Designing a minibinder against PhoU

A surface that mixes exposed hydrocarbon with charged groups poses a problem for any binder: it must cover the nonpolar side chains without cutting the charged ones off from water or a partner. Such a site lies on the bacterial phosphate-specific transport system accessory protein PhoU, where leucines and isoleucines sit among acidic and basic residues on mostly helical backbone. Our binder has 90 residues and meets the site with its first two helices. All structures and binding effects here are computed estimates, which experiments would have to confirm.

Target sequence: MLEEKLDELKKKLVEEAGLAEDMVKKSIEGLIEKRKEILEKVIRGYESKMNKLEIELDEFCTNLIALYQPEAGNLRTILMILKMNNDLERIGDLTVNISESALFLIERPPVKPLIDIPRMAEETVNMLKNAVDSFINKDTKLAKSVCQKDTAVDNLRDQILRELITYMSSDPSTIDRSIHLIRISRSIERIADLSTNICEDVIFMTEGRVIKHHKDEN

Starting binder, the initial running best: MSEREEFFFYFERLARLSKYLLAHSDSPEALRFMRRLLLARIRIRAIRRYNDREAFRRFKPELRELMREIREFMRENGLEDDDEFFEDFE

The predicted pose of the binder on its target:
Amino acid sequence: MLEEKLDELKKKLVEEAGLAEDMVKKSIEGLIEKRKEILEKVIRGYESKMNKLEIELDEFCTNLIALYQPEAGNLRTILMILKMNNDLERIGDLTVNISESALFLIERPPVKPLIDIPRMAEETVNMLKNAVDSFINKDTKLAKSVCQKDTAVDNLRDQILRELITYMSSDPSTIDRSIHLIRISRSIERIADLSTNICEDVIFMTEGRVIKHHKDEN
Amino acid sequence: MSEREEFFFYFERLARLSKYLLAHSDSPEALRFMRRLLLARIRIRAIRRYNDREAFRRFKPELRELMREIREFMRENGLEDDDEFFEDFE
């Protein structure tokens, strides 16, 4: 009974994760294709749906704790789901920030071609998808591979910043638009950071417990 | 400290403590504390979601007492009672 409820809870978490992934994709699509309606849907429609799923997950976890008083392993699963619920809500907030900056940008001349931002976003969505999969499947090898990809996202963020500083220095009229692009790249990088945090927790709870059981062999 | 910063401050500390307890103890008493910590985190999120400062003010004494009980348990069982977990709850 509890194990079946935990499977139901995991399925709901995967649904929330899928929505967060779509929000990242749509926020960048709206920027690239200059589509105001897509960006507004992220800000108002998708974010509302994310909040509803977050509340439902919290309530589900509360009921399971109260009804079943779960023991160690199941309690660890619920802890991880609650932490991921928070991280996914924060990802939703970050996509709203991306969409708001994109709304500013799409009504104005471009500063530069948008090549690196879509690349950052694609890598970050893959990291998020793999982070959720690593939790569901207890796959620490996958979790470690996600953590290794954080450097690539950080490098792209730094490259974008350096390039935009050059644009602002040579043409001060680009400052406001460049600041919004910097905000977008920061938000994408933050989503990648949250994905690595999920993976670090998967590794810690799986491998830390195993390592702790062997600690007393001295 | 802003209201957003205060919420993240408490939420982060409870999360770190929760993770520590799950990694270092399976005792029935530790599990009861863990269930109480998880419920406290959910309650803090609900308070933030509805921006209910009065509910948070009423909840802080309950949270402070929970943290005091957990610190005492950790000391009695030789667990690491890092001041970083408990600062501002005393």

The first candidate has alanine in place of Leu39, in the binder's second helix, and is a predicted regression from the running best. The leucine rests against the target's Thr62 and Ile65, whereas the variant has no reliably modelled binding position. A methyl group is probably too short to cover this patch, so leucine stays.

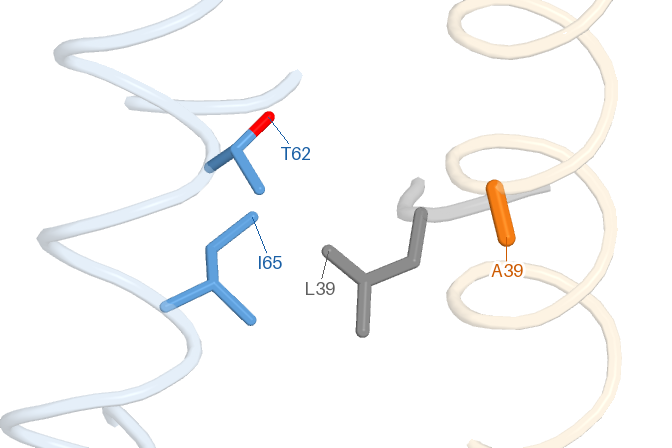
Alanine in place of the binder's Leu39 near the target's Thr62 and Ile65, with the old side chain gray, the new one orange and target residues blue. Dashes in these pictures mark polar contacts in a single prediction; a bond that most other predictions lack is treated as absent in the text.

With aspartate in place of Phe8 in the first helix, arginine in place of Ser25 in a loop and glutamine in place of Met34 in the second helix, the binder is expected to grip the target less well. Originally Phe8 lies against the target's Arg90, Ser25 grazes its Lys212 and Met34 meets its Leu75. The variant cannot be placed with confidence. Lost nonpolar surface may be responsible, but no one substitution can be blamed, and all are dropped.

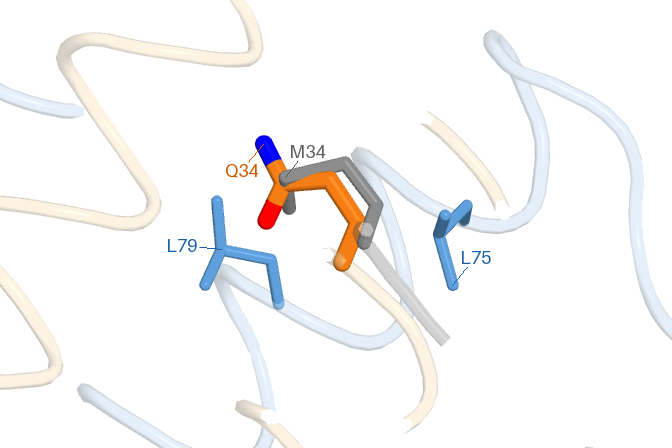
Glutamine in place of the binder's Met34, with the target's Leu75 and Leu79.

With only phenylalanine in place of Met34, the binder plausibly binds worse, according to the prediction. The methionine's contact with the target's Leu75 gives way to an uncertain arrangement of the two proteins. Both side chains are hydrophobic, which suggests that a rigid ring fits poorly where a slender, flexible chain fits well. Methionine remains.

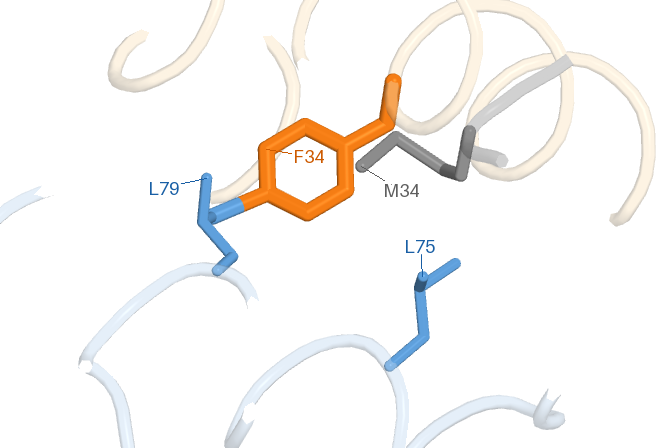
Phenylalanine in place of the binder's Met34, with the target's Leu75 and Leu79.

Glutamine in place of Ala23, in the first helix, is predicted to preserve affinity. Either residue touches the target's Phe204, but the backbone hydrogen bonds from binder positions 23 and 24 to the target's Lys212 disappear. Those bonds apparently contribute little. The running best is unchanged.

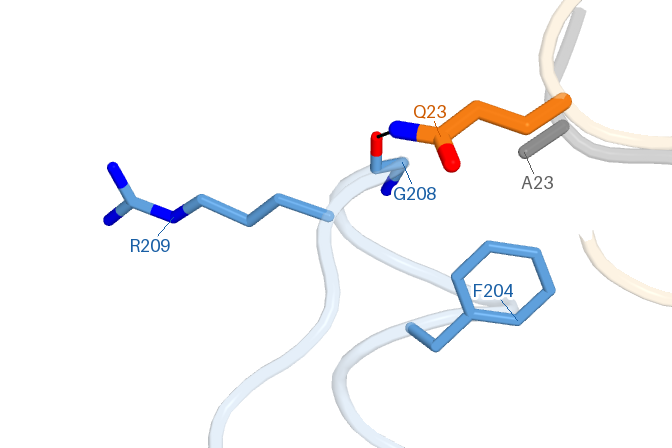
Glutamine in place of the binder's Ala23, with the target's Phe204, Gly208 and Arg209.

The next candidate has glutamate in place of Ala23, arginine in place of Met34 and asparagine in place of Arg49. Of the two designs, the running best is by far the better predicted binder, and it is kept. Arg49, in the second helix, forms salt bridges with the target's Glu54 and Asp58 and leans on its Ile55. A short, neutral asparagine cannot form salt bridges, and the other substitutions bring charges to positions facing the target's Phe204 and Leu75. Any of these could explain why no dependable complex emerges.

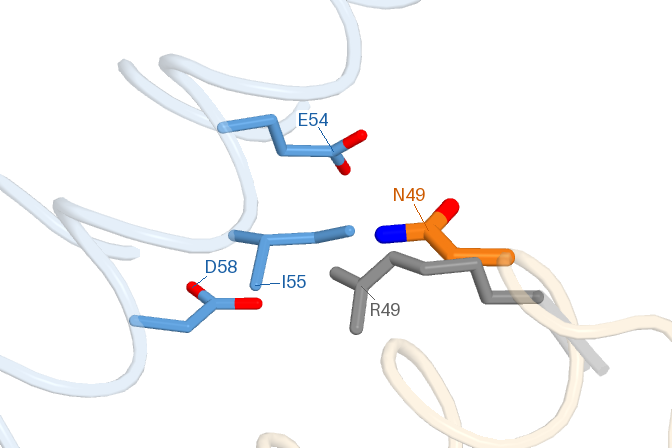
Asparagine in place of the binder's Arg49, with the target's Glu54, Ile55 and Asp58.

Leucine in place of Arg45, in the second helix, is a large predicted regression. The arginine pairs with the target's Glu54 and Asp58 and hydrogen-bonds to its Asn86, while the variant finds no convincing position. Leucine offers neither charge nor a side-chain hydrogen-bond donor, so it likely leaves this polar cluster unsatisfied. Arginine is retained.

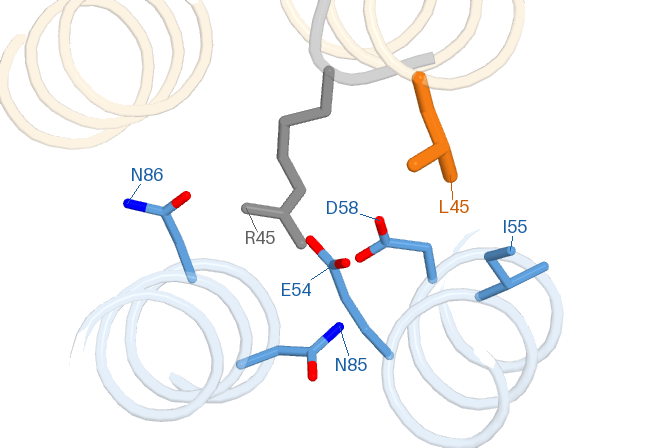
Leucine in place of the binder's Arg45, with the target's Glu54, Ile55, Asp58, Asn85 and Asn86.

With alanine in place of Ser18, in the first helix, the binder is modelled to grip the target better. The contacts do not explain this: the touch on the target's Leu79 becomes lighter, and the backbone bonds to its Lys212 are lost. Alanine favors a helix and avoids placing a hydroxyl beside leucine, either of which might help. This candidate becomes the running best.

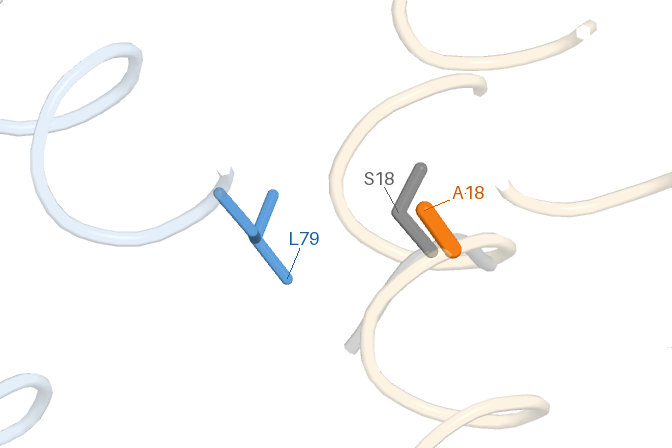
Alanine in place of the binder's Ser18, with the target's Leu79.

With glutamate in place of Lys19 in the first helix, and aspartate in place of Leu31 and glycine in place of Ile42 in the second, predicted binding is about the same. The binder shifts on the target. Position 19 trades a salt bridge with the target's Asp201 and contact with Phe204 for contact with Lys83. Asp31 hydrogen-bonds to the backbone of the target's Ala72, which leucine simply touched, and pairs with its Arg76. Glycine gives up the isoleucine's contacts with the target's Asp58, Cys61 and Leu82, only brushing Thr62, while the binder's Arg41 gains a salt bridge to Asp58. Gains and losses seem to cancel, and the running best stands.

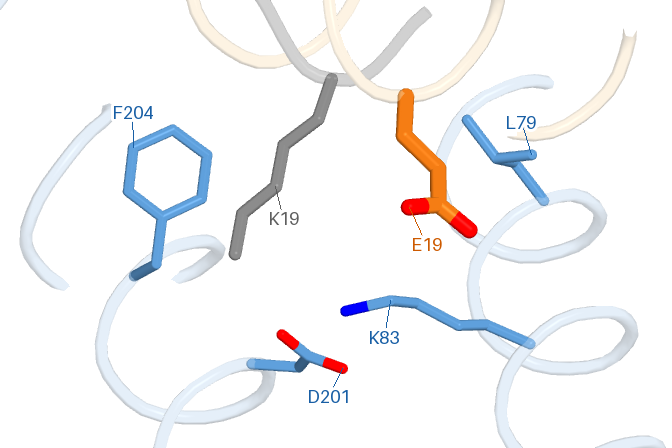
Glutamate in place of the binder's Lys19, with the target's Leu79, Lys83, Asp201 and Phe204.

Aspartate in place of Glu84, in a binder loop, is computed to preserve affinity. Neither residue makes lasting contact with the target and the charge is the same, so little effect is to be expected. The substitution is not adopted.

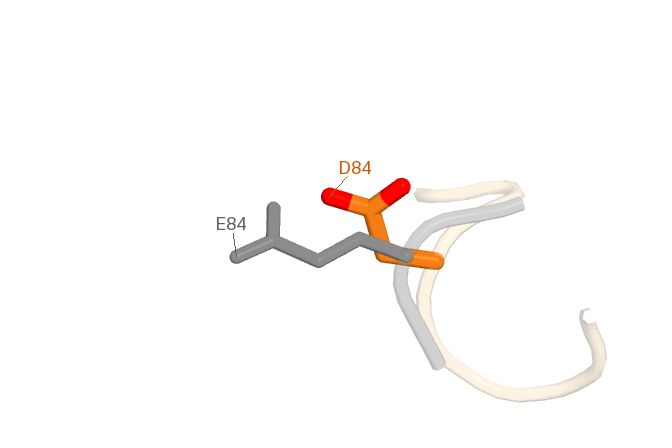
Aspartate in place of the binder's Glu84, with no target residue close enough to draw.

Another candidate has tyrosine in place of Lys19, arginine in place of Leu38 and methionine in place of Arg41. Of the two designs, the running best is much the stronger in the prediction, and it stays. Leu38, in the second helix, nestles among the target's Ile65, Leu75, Leu79 and Leu82, where burying a charge should be costly. That may be why the variant has no trustworthy placement. However, it also gives up the salt bridge from Lys19 to the target's Asp201 and alters position 41, which skims the target's Leu82, Lys83 and Asn86.

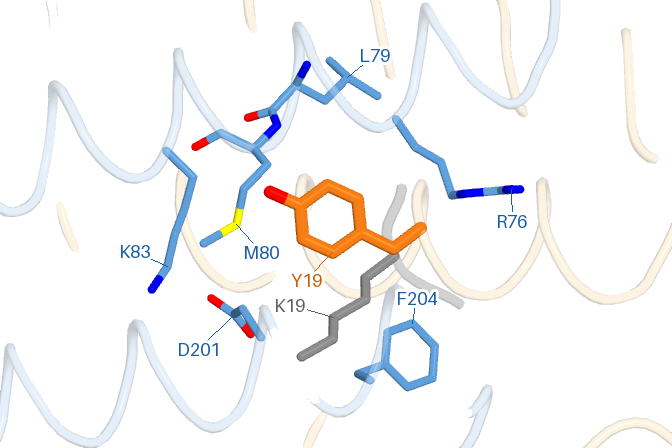
Tyrosine in place of the binder's Lys19, with the target's Arg76, Leu79, Met80, Lys83, Asp201 and Phe204.

Glutamate in place of Phe8, methionine in place of Arg41 and valine in place of Ile42 together give a large predicted improvement on the running best. Phe8 has by now no steady contact, whereas glutamate hydrogen-bonds to the target's Asn86. Met41 lies against the target's Leu79, replacing a positive charge near Lys83 with nonpolar surface. The smaller Val42 still meets the target's Asp58 and Leu82 but releases Cys61 and Thr62. The binder's Ala15 and Ala18 also settle against the target's Lys83 and Leu79 respectively, although its Glu12 nears the like-charged Asp87. A closer fit may account for the gain, but the credit belongs to the set, which is carried forward as the running best.

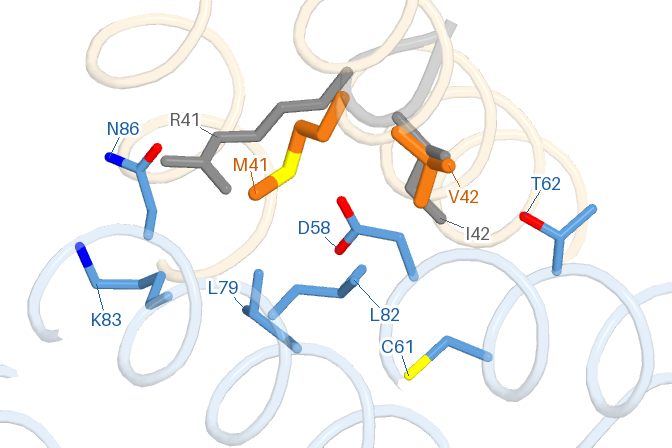
Valine in place of the binder's Ile42 and methionine in place of its Arg41, with the target's Asp58, Cys61, Thr62, Leu79, Leu82, Lys83 and Asn86.

With methionine in place of Lys19, the binder is expected to grip about as well as before. Lysine pairs with the target's Asp201 but also sits near its positive Lys83. Methionine removes both the attraction and the repulsion, keeps contact with the target's Phe204 and reaches its Leu79. The exchange appears even, and lysine stays.

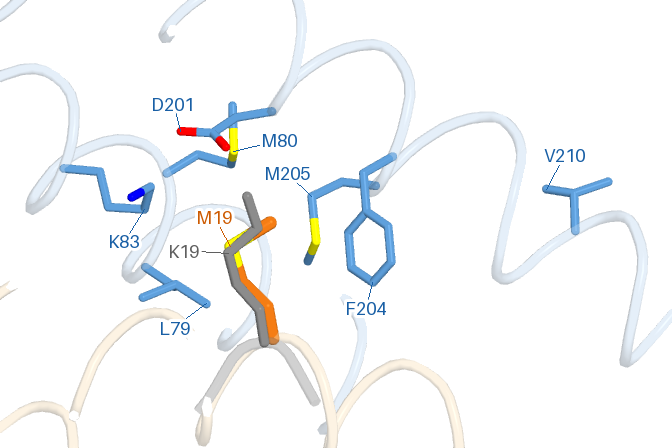
Methionine in place of the binder's Lys19, with the target's Leu79, Met80, Lys83, Asp201, Phe204, Met205 and Val210.

With serine in place of Phe11 and isoleucine in place of Leu22 in the first helix, and serine in place of Arg35 in the second, the model indicates weaker binding. Ser11 loses the ring's contacts with the target's Lys83 and Asn86. Ile22 keeps the target's Arg76 and Phe204 but loses Ala72 and Leu75. Ser35 only grazes the target's Ile65 and Leu75, without the arginine's hydrogen bonds to the backbone of Gln69 and Pro70. The binder's Glu8 and Glu12 also lose their polar partners. New contacts elsewhere apparently fail to compensate, and the set is discarded.

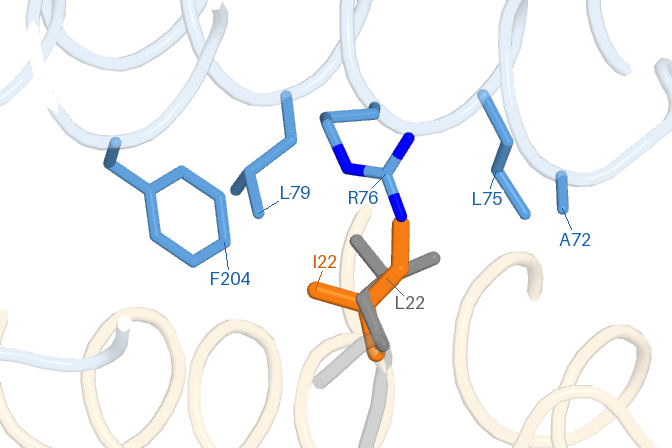
Isoleucine in place of the binder's Leu22, with the target's Ala72, Leu75, Arg76, Leu79 and Phe204.

The variant with phenylalanine in place of Ala23, glutamate in place of Tyr50 and glutamate in place of Arg58 is predicted to preserve affinity. The ring lies on the target's Gly208 and Arg209, where alanine only skimmed Gly208. Binder position 50, in the second helix, loses a faint touch on the target's Ile55, and position 58, in the third, has no steady contact either way. These changes seem peripheral, and none is kept.

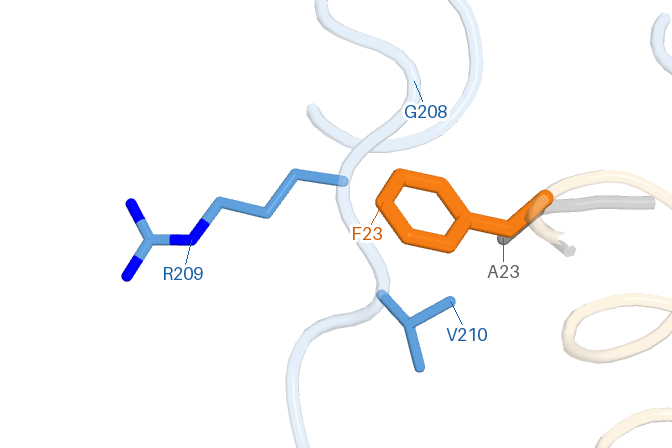
Phenylalanine in place of the binder's Ala23, with the target's Gly208, Arg209 and Val210.

A further candidate combines methionine in place of Lys19 with glutamine in place of Ala46 and lysine in place of Arg48, the latter two in the second helix. Neither it nor the running best is clearly the better predicted binder. Met19 again exchanges charged interactions for nonpolar contact, position 46 stays clear of the target, and Lys48 maintains the salt bridge to the target's Glu89. Either positive side chain seems to serve there, and the running best stands.

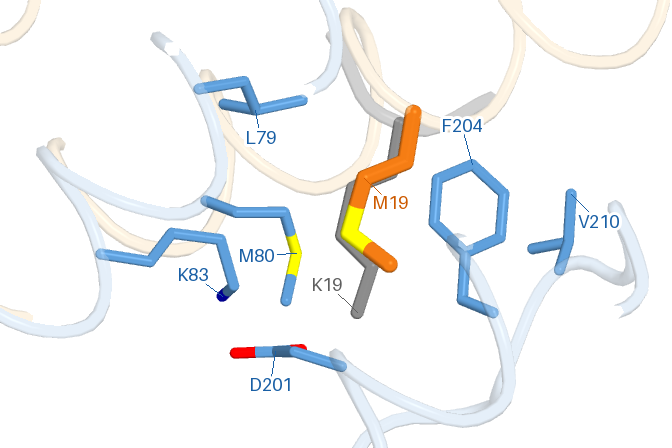
Methionine in place of the binder's Lys19, with the target's Leu79, Met80, Lys83, Asp201, Phe204 and Val210.

The best design overall has glutamate in place of Phe8, alanine in place of Ser18, methionine in place of Arg41 and valine in place of Ile42. It is predicted to bind far better than the start, with a confidently modelled interface.

Final binder: MSEREEFEFYFERLARLAKYLLAHSDSPEALRFMRRLLLAMVRIRAIRRYNDREAFRRFKPELRELMREIREFMRENGLEDDDEFFEDFE

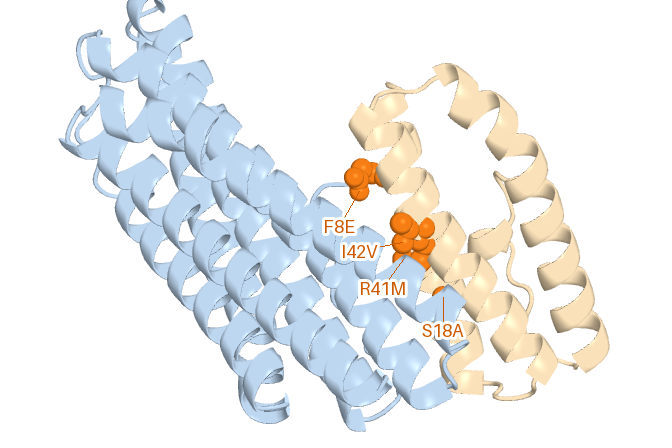
The whole final complex, with the target pale blue, the binder pale orange and the side chains that differ from the start as orange spheres.

For this target, the predictions favor aliphatic side chains over the strip formed by its Ile65, Leu75, Leu79 and Leu82. The binder supplies Leu22, Leu38, Leu39, Met41 and Val42, with a small alanine at position 18 and methionine preferred at 34. Beside this core they favor binder arginines at 45 and 49 facing the target's Glu54 and Asp58, and a positive residue at 48 facing its Glu89. The binder's Arg35 bonds to the target's loop backbone, while Glu8 and Phe11 meet its Asn86, although these roles are tested only in combinations. Binder positions 19 and 23 allow some variety. The predictions most directly discourage removing the charge at 45, shrinking 39 to alanine and putting phenylalanine at 34. Less directly, they warn against a charge at 38, in the middle of the nonpolar strip.